User: The target is a DUF7674 domain-containing protein from Pirellulaceae.

Target sequence: MTFRTAFLDWARDAFPELEVEFLGASAENRLYSAFLAFRNHTQVAIDNQDSRRVEELFGMADRVLVCSYPEMRSLFHVVYVEDLKFHDERTKRSWALKLLSPSLRLERERSLPGLPCDET

Starting minibinder: MSEEERERILREVVRAWREVRGGSKRARGRALLKAGYYIIYNGVTKEQVREYFRRVFPELYRHSIAFARRRARESPLFRRWLA

Predicted starting complex, target first:
């Protein structure tokens, strides 16, 4: 069993909306939808101050970073890692920054291959 | 996918680009990658992008195609999309 298949199985169980979204979808479309659901659920946990849930979700996010093939990791970067919000004037989200794994911290700083950006 | 949904997707990409256009090279590059995945995974073809962007935002069309060609050097996904 590939890691992509294992992740999709996990996500289908973890995020109920995916049952419907996976119907009729290709394997690649399922991966995109799963990462989006993963990000959304992580963001809700951050917004709800649910530290235990955030630690759990960041644990899986770390596994994705370590185990994904290059295109899967690239997709994860822009759908999940880049889009997580840690600052909001009305909702204090910064507490979740302290729960990032070392791999997630490095990924937030990483330059992606094929981008023209070298520096901000 | 309906034409209405396709147009909504492309409008959203244009809106997102306008928000980062004055920003850093890193921010613009990441926006192009994100838009590329969004377009490809929603089933929008290169020709549909050309039709919409050339009329609405020609600069973005140029950047999108240039970016997709560079990405295709190492990404089968973008290579297939450009084919």
């Amino acid at each position: 069993m590939t890691f992509r298949t294992a992740f999709l199985d996990w996500a289908r169980d973890a995020f109920p909306e995916l049952e419907v979204e996976f119907l009729g979808a290709s394997a690649e479309n399922r991966l995109y939808s799963a990462f989006l659901a993963f990000r959304n659920h992580t963001q809700v946990a951050i917004d709800n101050q649910d530290s235990r849930r955030v630690e759990e979700l960041f644990g899986m996010a770390d596994r994705v970073l370590v185990c994904s093939y290059p295109e899967m990791r690239s997709l994860f970067h822009v759908v999940y890692v880049e889009d997580l919000k840690f600052h909001d004037e009305r909702t204090k989200r910064s507490w979740a920054l302290k729960l990032l794994s070392p791999s997630l911290r490095l990924e937030r700083e990483r330059s992606l291959p094929g981008l023209p950006c070298d520096e901000t | 996918m309906s034409e209405e949904e396709r147009e909504r997707i492309l409008r959203e990409v244009v809106r997102a680009w306008r928000e980062v256009r004055g920003g850093s090279k890193r921010a613009r590059g990441r926006a192009l990658l994100k838009a590329g995945y969004y377009i490809i995974y929603n089933g929008v073809t290169k020709e549909q992008v050309r039709e919409y962007f050339r009329r609405v935002f020609p600069e973005l069309y140029r950047h999108s195609i240039a970016f997709a060609r560079r990405r295709a050097r190492e990404s089968p996904l973008f290579r297939r999309w450009l084919a």

All structures and binding effects here are computed predictions, not experimental measurements.

The first variant is Ser75Thr, in a binder loop where the serine hydrogen-bonds to target Glu71. Is that bad news for binding?

Reply: Yes, the prediction is very bad news, and the binder has no reliable placement. Threonine keeps the hydroxyl, so its extra methyl may crowd the site or bend the loop. The starting design remains the parent sequence, the best so far on which each variant is built.

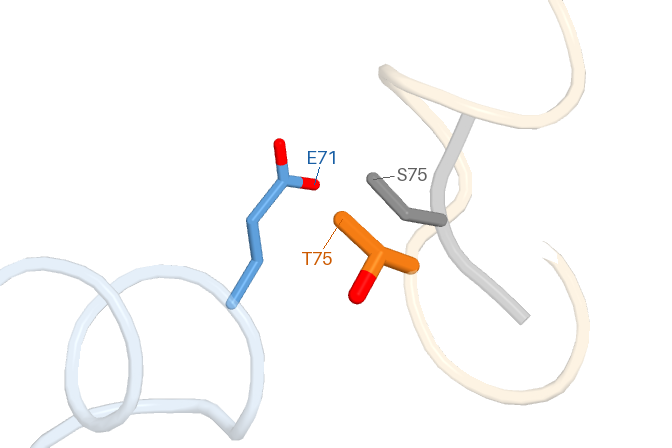
Ser75Thr near target Glu71, with the old side chain gray, the new one orange and target residues blue. Throughout, dashed lines are the polar contacts of just the one model drawn; the text counts only contacts that most of the models share.

User: Binder Lys25 in helix 2 grazes target Cys117 and Glu119, and binder Pro76 in helix 5 grazes target Glu71. Does Lys25Ile + Pro76Asp weaken or strengthen the grip?

Reply: It greatly weakens the predicted grip, leaving no dependable pose. Aspartate might repel target Glu71, though the two substitutions cannot be judged separately.

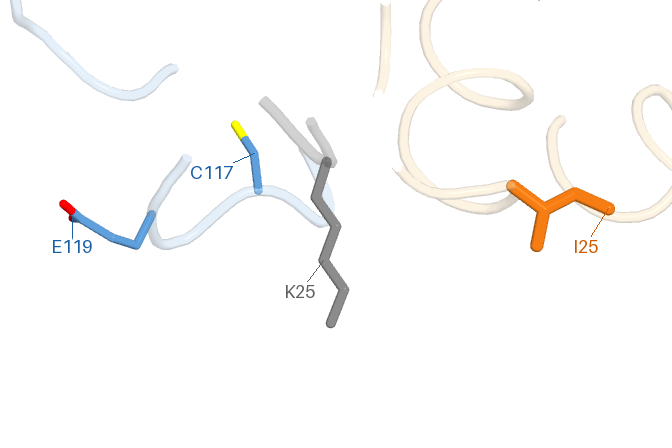
Lys25Ile, overlaid on the parent pose, near target Cys117 and Glu119.

User: In binder helix 2, Arg26 hydrogen-bonds to the backbone of target Glu109, and Tyr38 brushes target Tyr32. Weaker or stronger with Arg26Gln + Tyr38His?

Reply: Weaker, as modelled. Both replacements are shorter and may fall short of their partners, but the docking is too uncertain to tell.

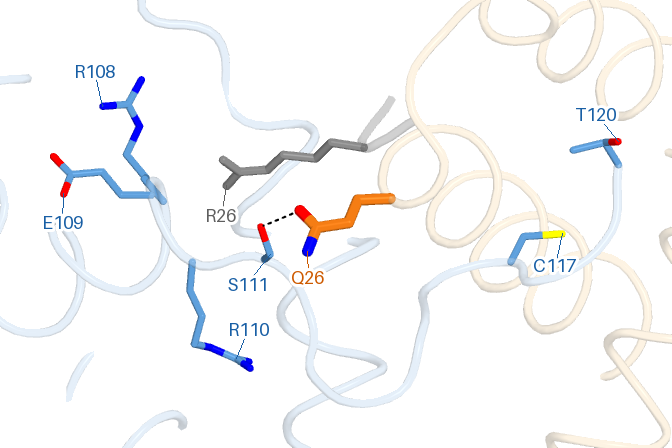
Arg26Gln with target Arg108, Glu109, Arg110 and Ser111.

User: On the same helix, Gly29 skims target Leu115 and Pro116. Binder Tyr37 lies against target Glu71, Ser74, Leu75 and Val78, hydrogen-bonding to the first two. Does Gly29Ile + Tyr37Trp undermine what the parent sequence does well?

Reply: Yes, it severely undermines predicted binding, and no clear arrangement emerges. Both substitutions add bulk, which could hold helix 2 off the target, and tryptophan lacks the tyrosine hydroxyl.

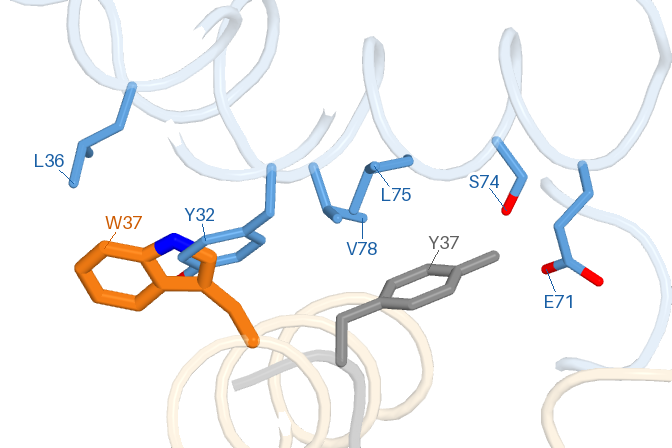
Tyr37Trp, overlaid on the parent pose, among target Glu71, Ser74, Leu75 and Val78.

User: Lys25Asp + Arg26Trp replaces the lysine near target Cys117 and Glu119 and the arginine bonded to target Glu109. Is it affinity-enhancing, affinity-reducing or affinity-neutral?

Reply: Strongly affinity-reducing, by prediction, with no trustworthy pose. Trading two positive charges for an acid and a bulky ring may suit this stretch poorly, but the cause is unresolved.

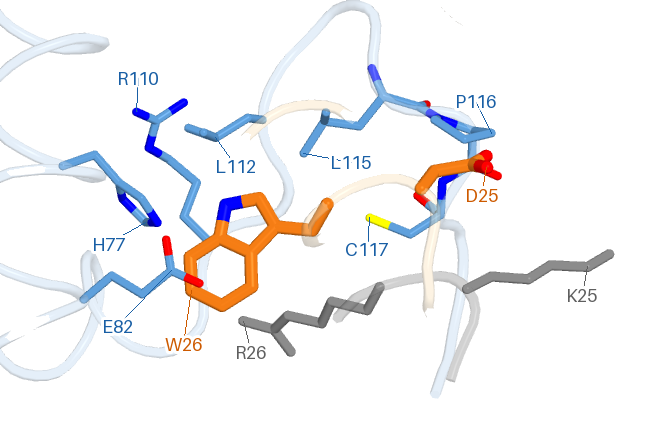
Lys25Asp + Arg26Trp, overlaid on the parent pose, near target Arg110, Leu115, Pro116 and Cys117.

User: Binder Tyr38 makes only glancing contact with target Tyr32. Is Tyr38Arg bad news?

Reply: No, it is good news for predicted binding. The arginine rests against target Tyr32, probably because its long chain and flat, charged tip suit an aromatic ring. The gain comes despite binder Arg26 losing its bond to target Glu109 and binder Leu33 leaving target Leu112. This variant becomes the parent sequence.

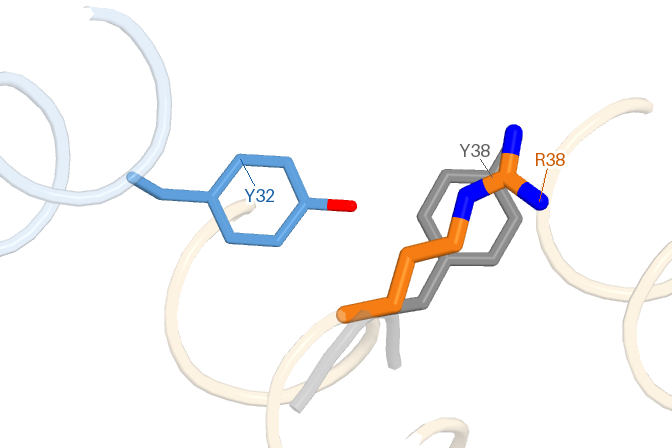
Tyr38Arg beside target Tyr32.

User: Does Tyr37Lys, replacing the ring that meets target Glu71, Ser74, Leu75 and Val78, weaken or strengthen the grip?

Reply: It sharply weakens the computed grip, and the binder's position becomes uncertain. Lysine could in principle pair with the glutamate, but it presumably cannot cover the leucine and valine as a broad ring does.

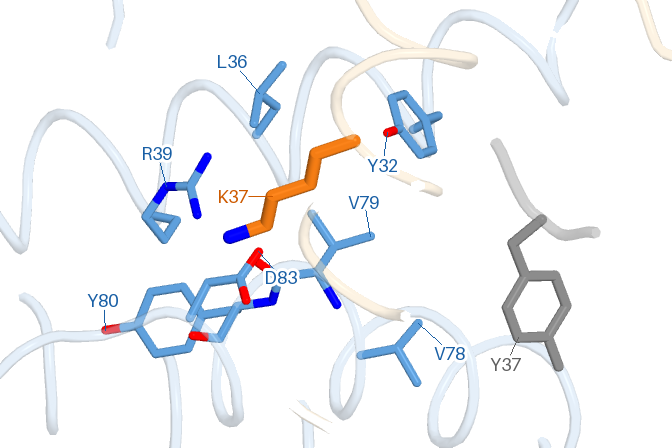
Tyr37Lys, overlaid on the parent pose, with target Tyr32, Val78, Val79 and Asp83.

User: Binder Arg26 now only skims target Glu109, Arg110, Ser111 and Pro116, while binder Tyr37 keeps its packing and both hydrogen bonds. Weaker or stronger with Arg26Tyr + Tyr37His?

Reply: Much weaker in the prediction, without a convincing pose. Histidine's smaller, more polar ring may not span the tyrosine's site, although Arg26Tyr could contribute too.

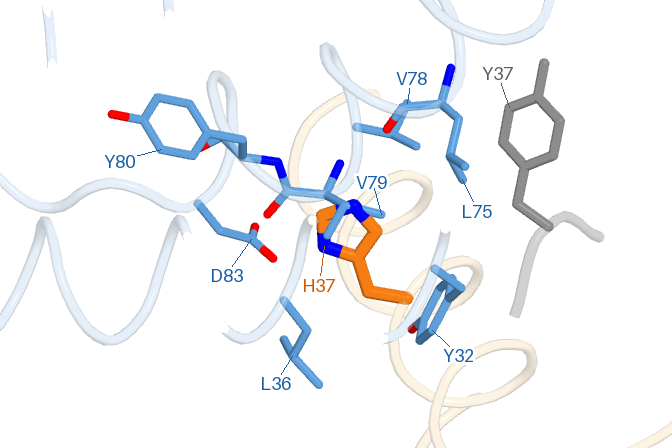
Tyr37His, overlaid on the parent pose, with target Tyr32, Leu75 and Val78.

User: Binder Lys34 in helix 2 lies on target Val78 and forms a salt bridge with target Asp83. Binder Arg71 in helix 4 pairs with target Glu71 and hydrogen-bonds to the target's Ser74 and Pro113 backbone. Does Lys34Asn + Arg71Ser undermine the parent sequence?

Reply: Yes, modelled binding suffers greatly, and no reliable complex forms. Short, neutral side chains cannot make either salt bridge, which plausibly matters on this acidic surface.

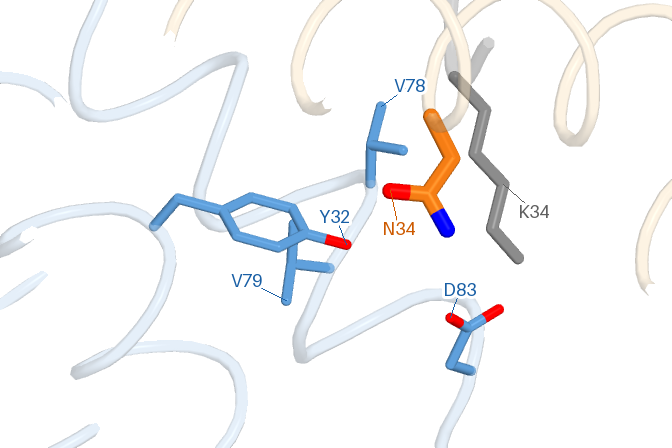
Lys34Asn with target Tyr32, Val78, Val79 and Asp83.

User: Neither Phe57, in a binder loop, nor Glu74, in binder helix 4, contacts the target consistently. Categorise Phe57Asp + Glu74Ile: affinity-enhancing, affinity-reducing or affinity-neutral.

Reply: Strongly affinity-enhancing, as computed. Binder Ile74 settles against target Pro113 and binder Arg26 against target Asp118, while binder Asp57 has no lasting partner. Binder Tyr37 and Arg71 lose their hydrogen bonds to target Ser74. Nonpolar packing on the proline is a plausible reason for the gain, but neither substitution is tested alone. Both join the parent sequence.

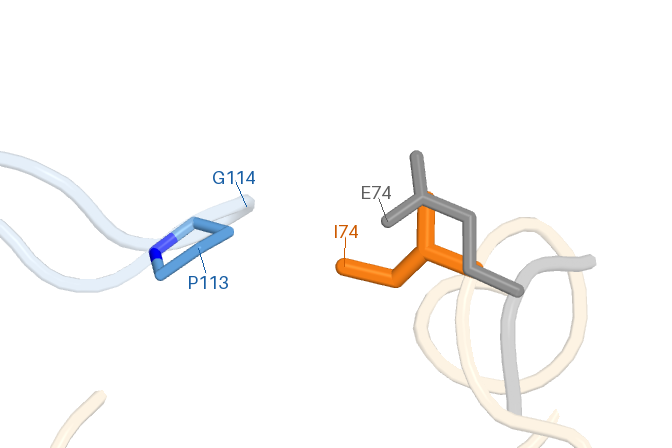
Glu74Ile beside target Pro113 and Gly114.

User: Binder Arg38 rests on target Tyr32, and binder Phe67 in helix 4 on target Leu115. Is Arg38Asn + Phe67Leu bad news?

Reply: Yes, very bad news for expected binding, with the placement left in doubt. Both side chains shrink, so they may no longer reach those partners.

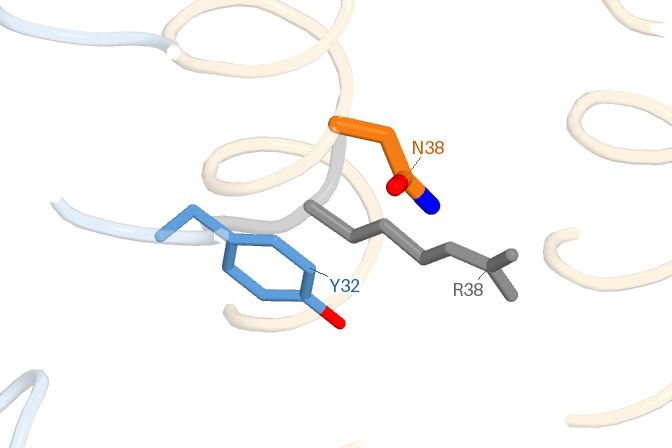
Arg38Asn, overlaid on the parent pose, beside target Tyr32.

User: Binder Arg26 touches target Asp118, and binder Arg71 hydrogen-bonds to the backbone of target Pro113. Does Arg26Lys + Arg71Leu weaken or strengthen the grip?

Reply: It greatly weakens the modelled grip. The lysine bonds to target Ser111 and the leucine meets target Pro116. Some contacts return, including binder Tyr37's bond to target Ser74, but binder Arg30 in helix 2 loses target His77 and Leu112, and binder Lys25 loses target Pro116. Leucine's side chain cannot bond to a backbone, and the new contacts apparently fail to cover the losses.

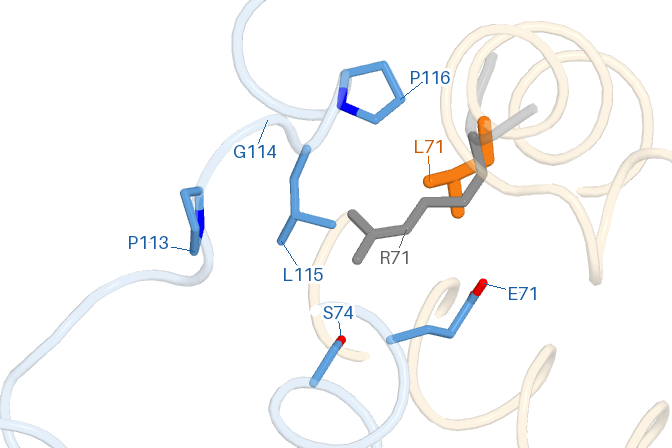
Arg71Leu with target Glu71, Ser74, Pro113 and Pro116.

User: Arg26His + Gly29Ala changes the arginine on target Asp118 and the glycine just touching target Leu115. Weaker or stronger?

Reply: Far weaker, by prediction, with no well-defined pose. Even a methyl at binder position 29 might crowd target Leu115, though the histidine could also be responsible.

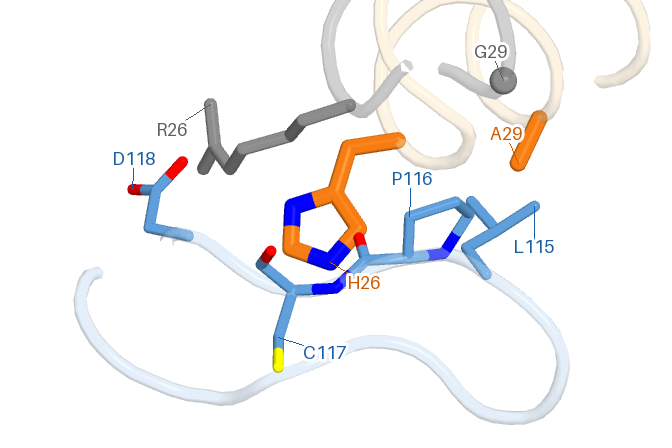
Arg26His + Gly29Ala, overlaid on the parent pose, near target Leu115 through Asp118.

User: Does Arg26Glu alone, reversing the charge that sits against target Asp118, undermine the parent sequence?

Reply: No, it keeps pace in predicted binding. The glutamate has no regular partner, and binder Tyr41 in helix 2 loses its backbone bond to target Asn29. Binder Arg26 thus seems dispensable here, hinting that the substitutions paired with it earlier account for more of those losses. The parent sequence keeps its arginine.

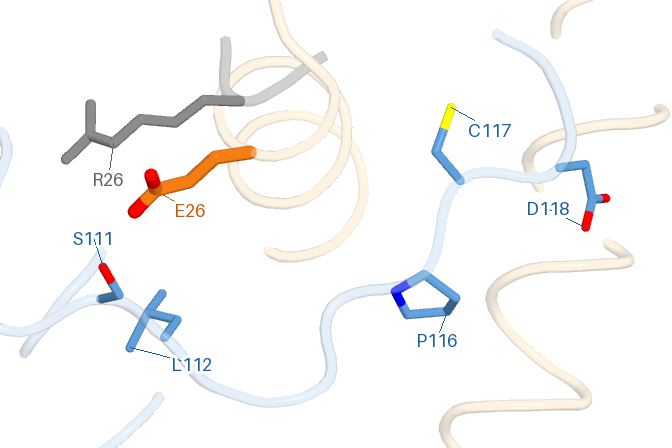
Arg26Glu with target Ser111, Pro116 and Asp118.

User: Categorise the effect on affinity of Lys34Phe, which replaces the lysine lying on target Val78 and pairing with target Asp83.

Reply: Strongly affinity-reducing, in the prediction. The ring contacts target Tyr32, Val78 and Val79, and binder Arg71 regains its bond to target Ser74. However, the salt bridge disappears, and binder Lys25, Arg26 and Arg30 lose contacts with target Pro116, Asp118 and His77, respectively. Charge pairing seems to matter more here than added hydrophobic surface.

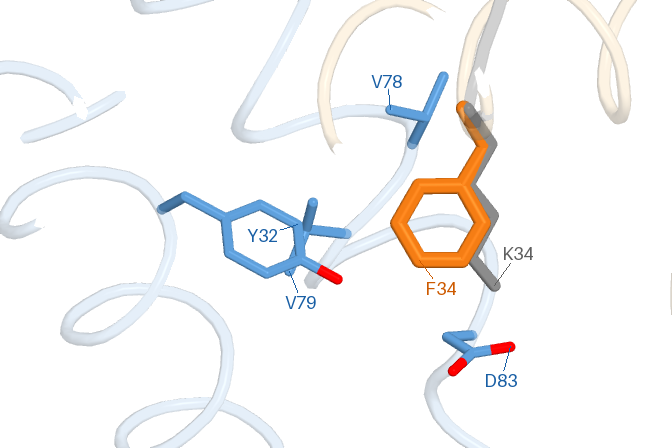
Lys34Phe among target Tyr32, Val78, Val79 and Asp83.

User: Binder Leu33 in helix 2 sits against target Leu115, and binder Arg71 bonds to the backbone of target Pro113. Is Leu33Ile + Arg71Tyr bad news?

Reply: Yes, computed binding falls steeply. The isoleucine reaches target Leu112 and Leu115, but the tyrosine only grazes target Ser74 and Pro113. Among other shifts, binder Phe67 leaves target Leu115 and binder Tyr41 loses its bond to target Asn29. Losing the arginine's hydrogen bond may be costly, as in the Arg71Leu variant, though neither case isolates it.

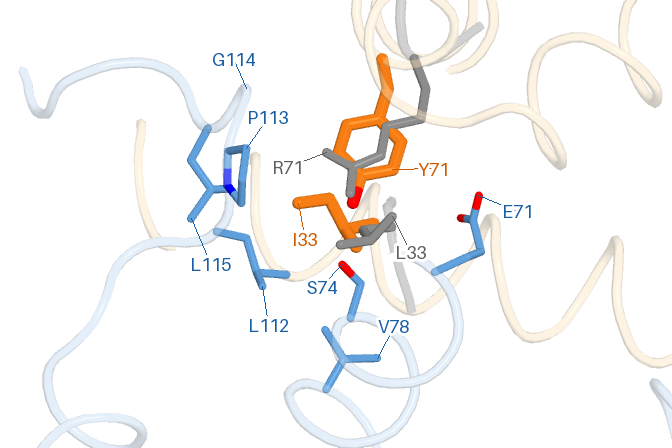
Leu33Ile + Arg71Tyr with target Ser74, Leu112, Pro113 and Leu115.

User: Does Phe67Glu, replacing the ring against target Leu115, weaken or strengthen the grip?

Reply: It weakens the predicted grip drastically, and no credible pose remains. A carboxylate is probably a poor neighbour for leucine, since burying a charge means stripping away its water.

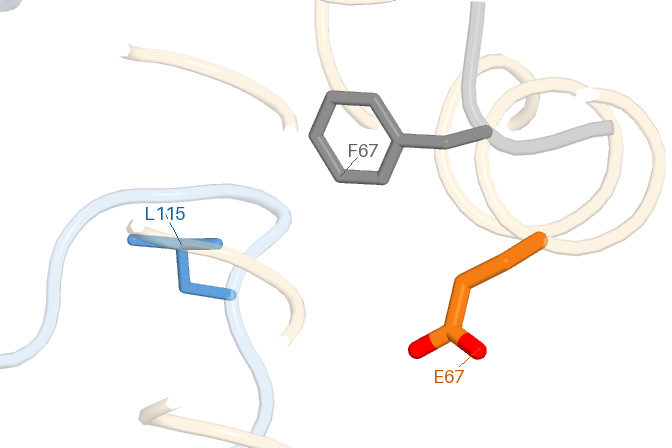
Phe67Glu beside target Leu115.

User: Ser75Gly replaces the loop serine that hydrogen-bonds to target Glu71. Weaker or stronger?

Reply: Much weaker, as modelled. Glycine makes no lasting contact, binder Arg30 leaves target Leu112, and binder Tyr41 loses its bond to target Asn29. Since threonine also fares poorly, the site appears to need a hydroxyl on a small, unbranched side chain.

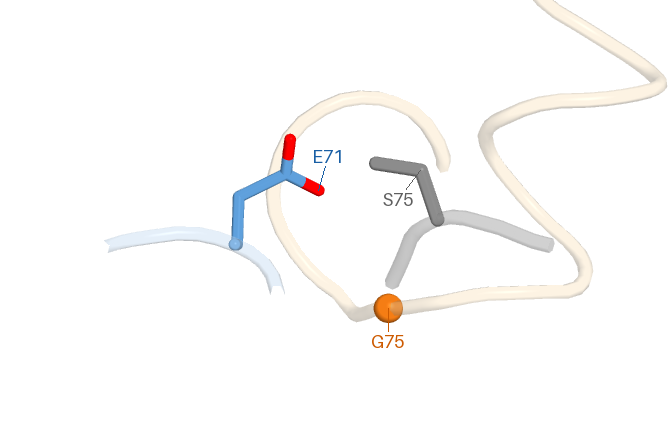
Ser75Gly beside target Glu71.

User: Binder Tyr37 still bonds to target Glu71 and lies across target Ser74, Leu75 and Val78. Does Tyr37Leu undermine the parent sequence?

Reply: Yes, it severely undermines expected binding, leaving the docking unresolved. Hydrophobicity alone seems insufficient, and every replacement tried here is consistent with a need for tyrosine's ring and hydroxyl together.

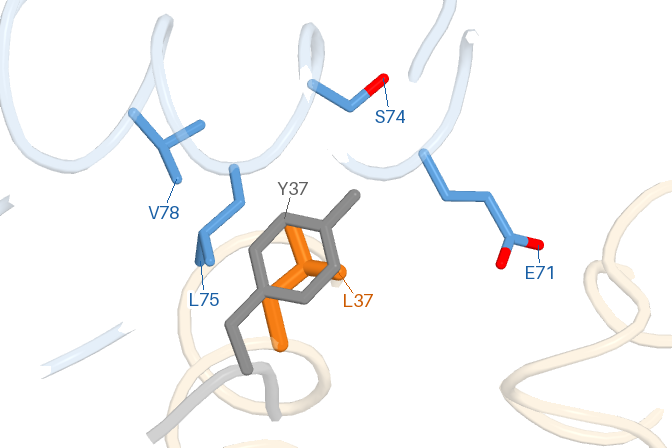
Tyr37Leu among target Glu71, Ser74, Leu75 and Val78.

User: Which design is best overall?

Reply: The one carrying Tyr38Arg + Phe57Asp + Glu74Ile, which has a confidently modelled interface and is predicted to bind far better than the start.

Final sequence: MSEEERERILREVVRAWREVRGGSKRARGRALLKAGYRIIYNGVTKEQVREYFRRVDPELYRHSIAFARRRARISPLFRRWLA

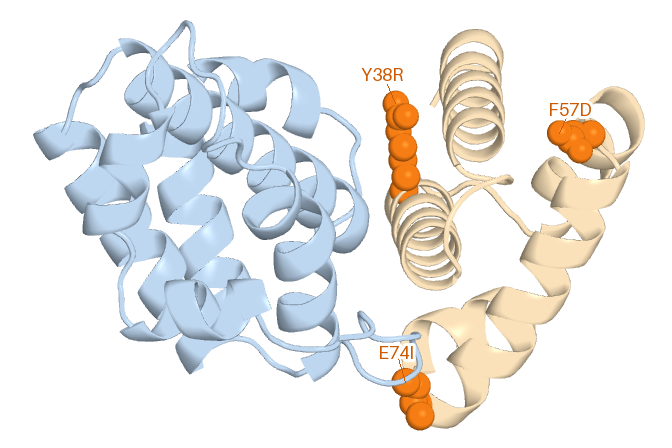
The final complex, with the target pale blue, the binder pale orange and side chains that differ from the start as orange spheres.

User: What does this target want from a binder?

Reply: The predictions favor nonpolar packing bordered by positive charges. Binder helix 2 carries much of it, with Tyr37 across target Glu71, Ser74, Leu75 and Val78, Lys34 paired with target Asp83, and a long Arg38 on target Tyr32. Binder Tyr41 also packs around target Tyr32, and binder Arg30 and Arg80 pair with target Glu82 and Glu28, though no variant tests those three.

Along the target's loop, they favor hydrophobic binder side chains, with Leu33 and Phe67 on target Leu115 and Ile74 on target Pro113, plus binder Arg71 to reach the backbone. The evidence for binder Ile74 comes only together with Asp57. A small serine at binder position 75 suits target Glu71, while binder position 26 tolerates charge reversal.

The predictions argue against replacing binder Tyr37 or Ser75, trading the Lys34 salt bridge for a ring, or putting an acid at position 67, and more tentatively against enlarging binder Gly29 or removing Arg71.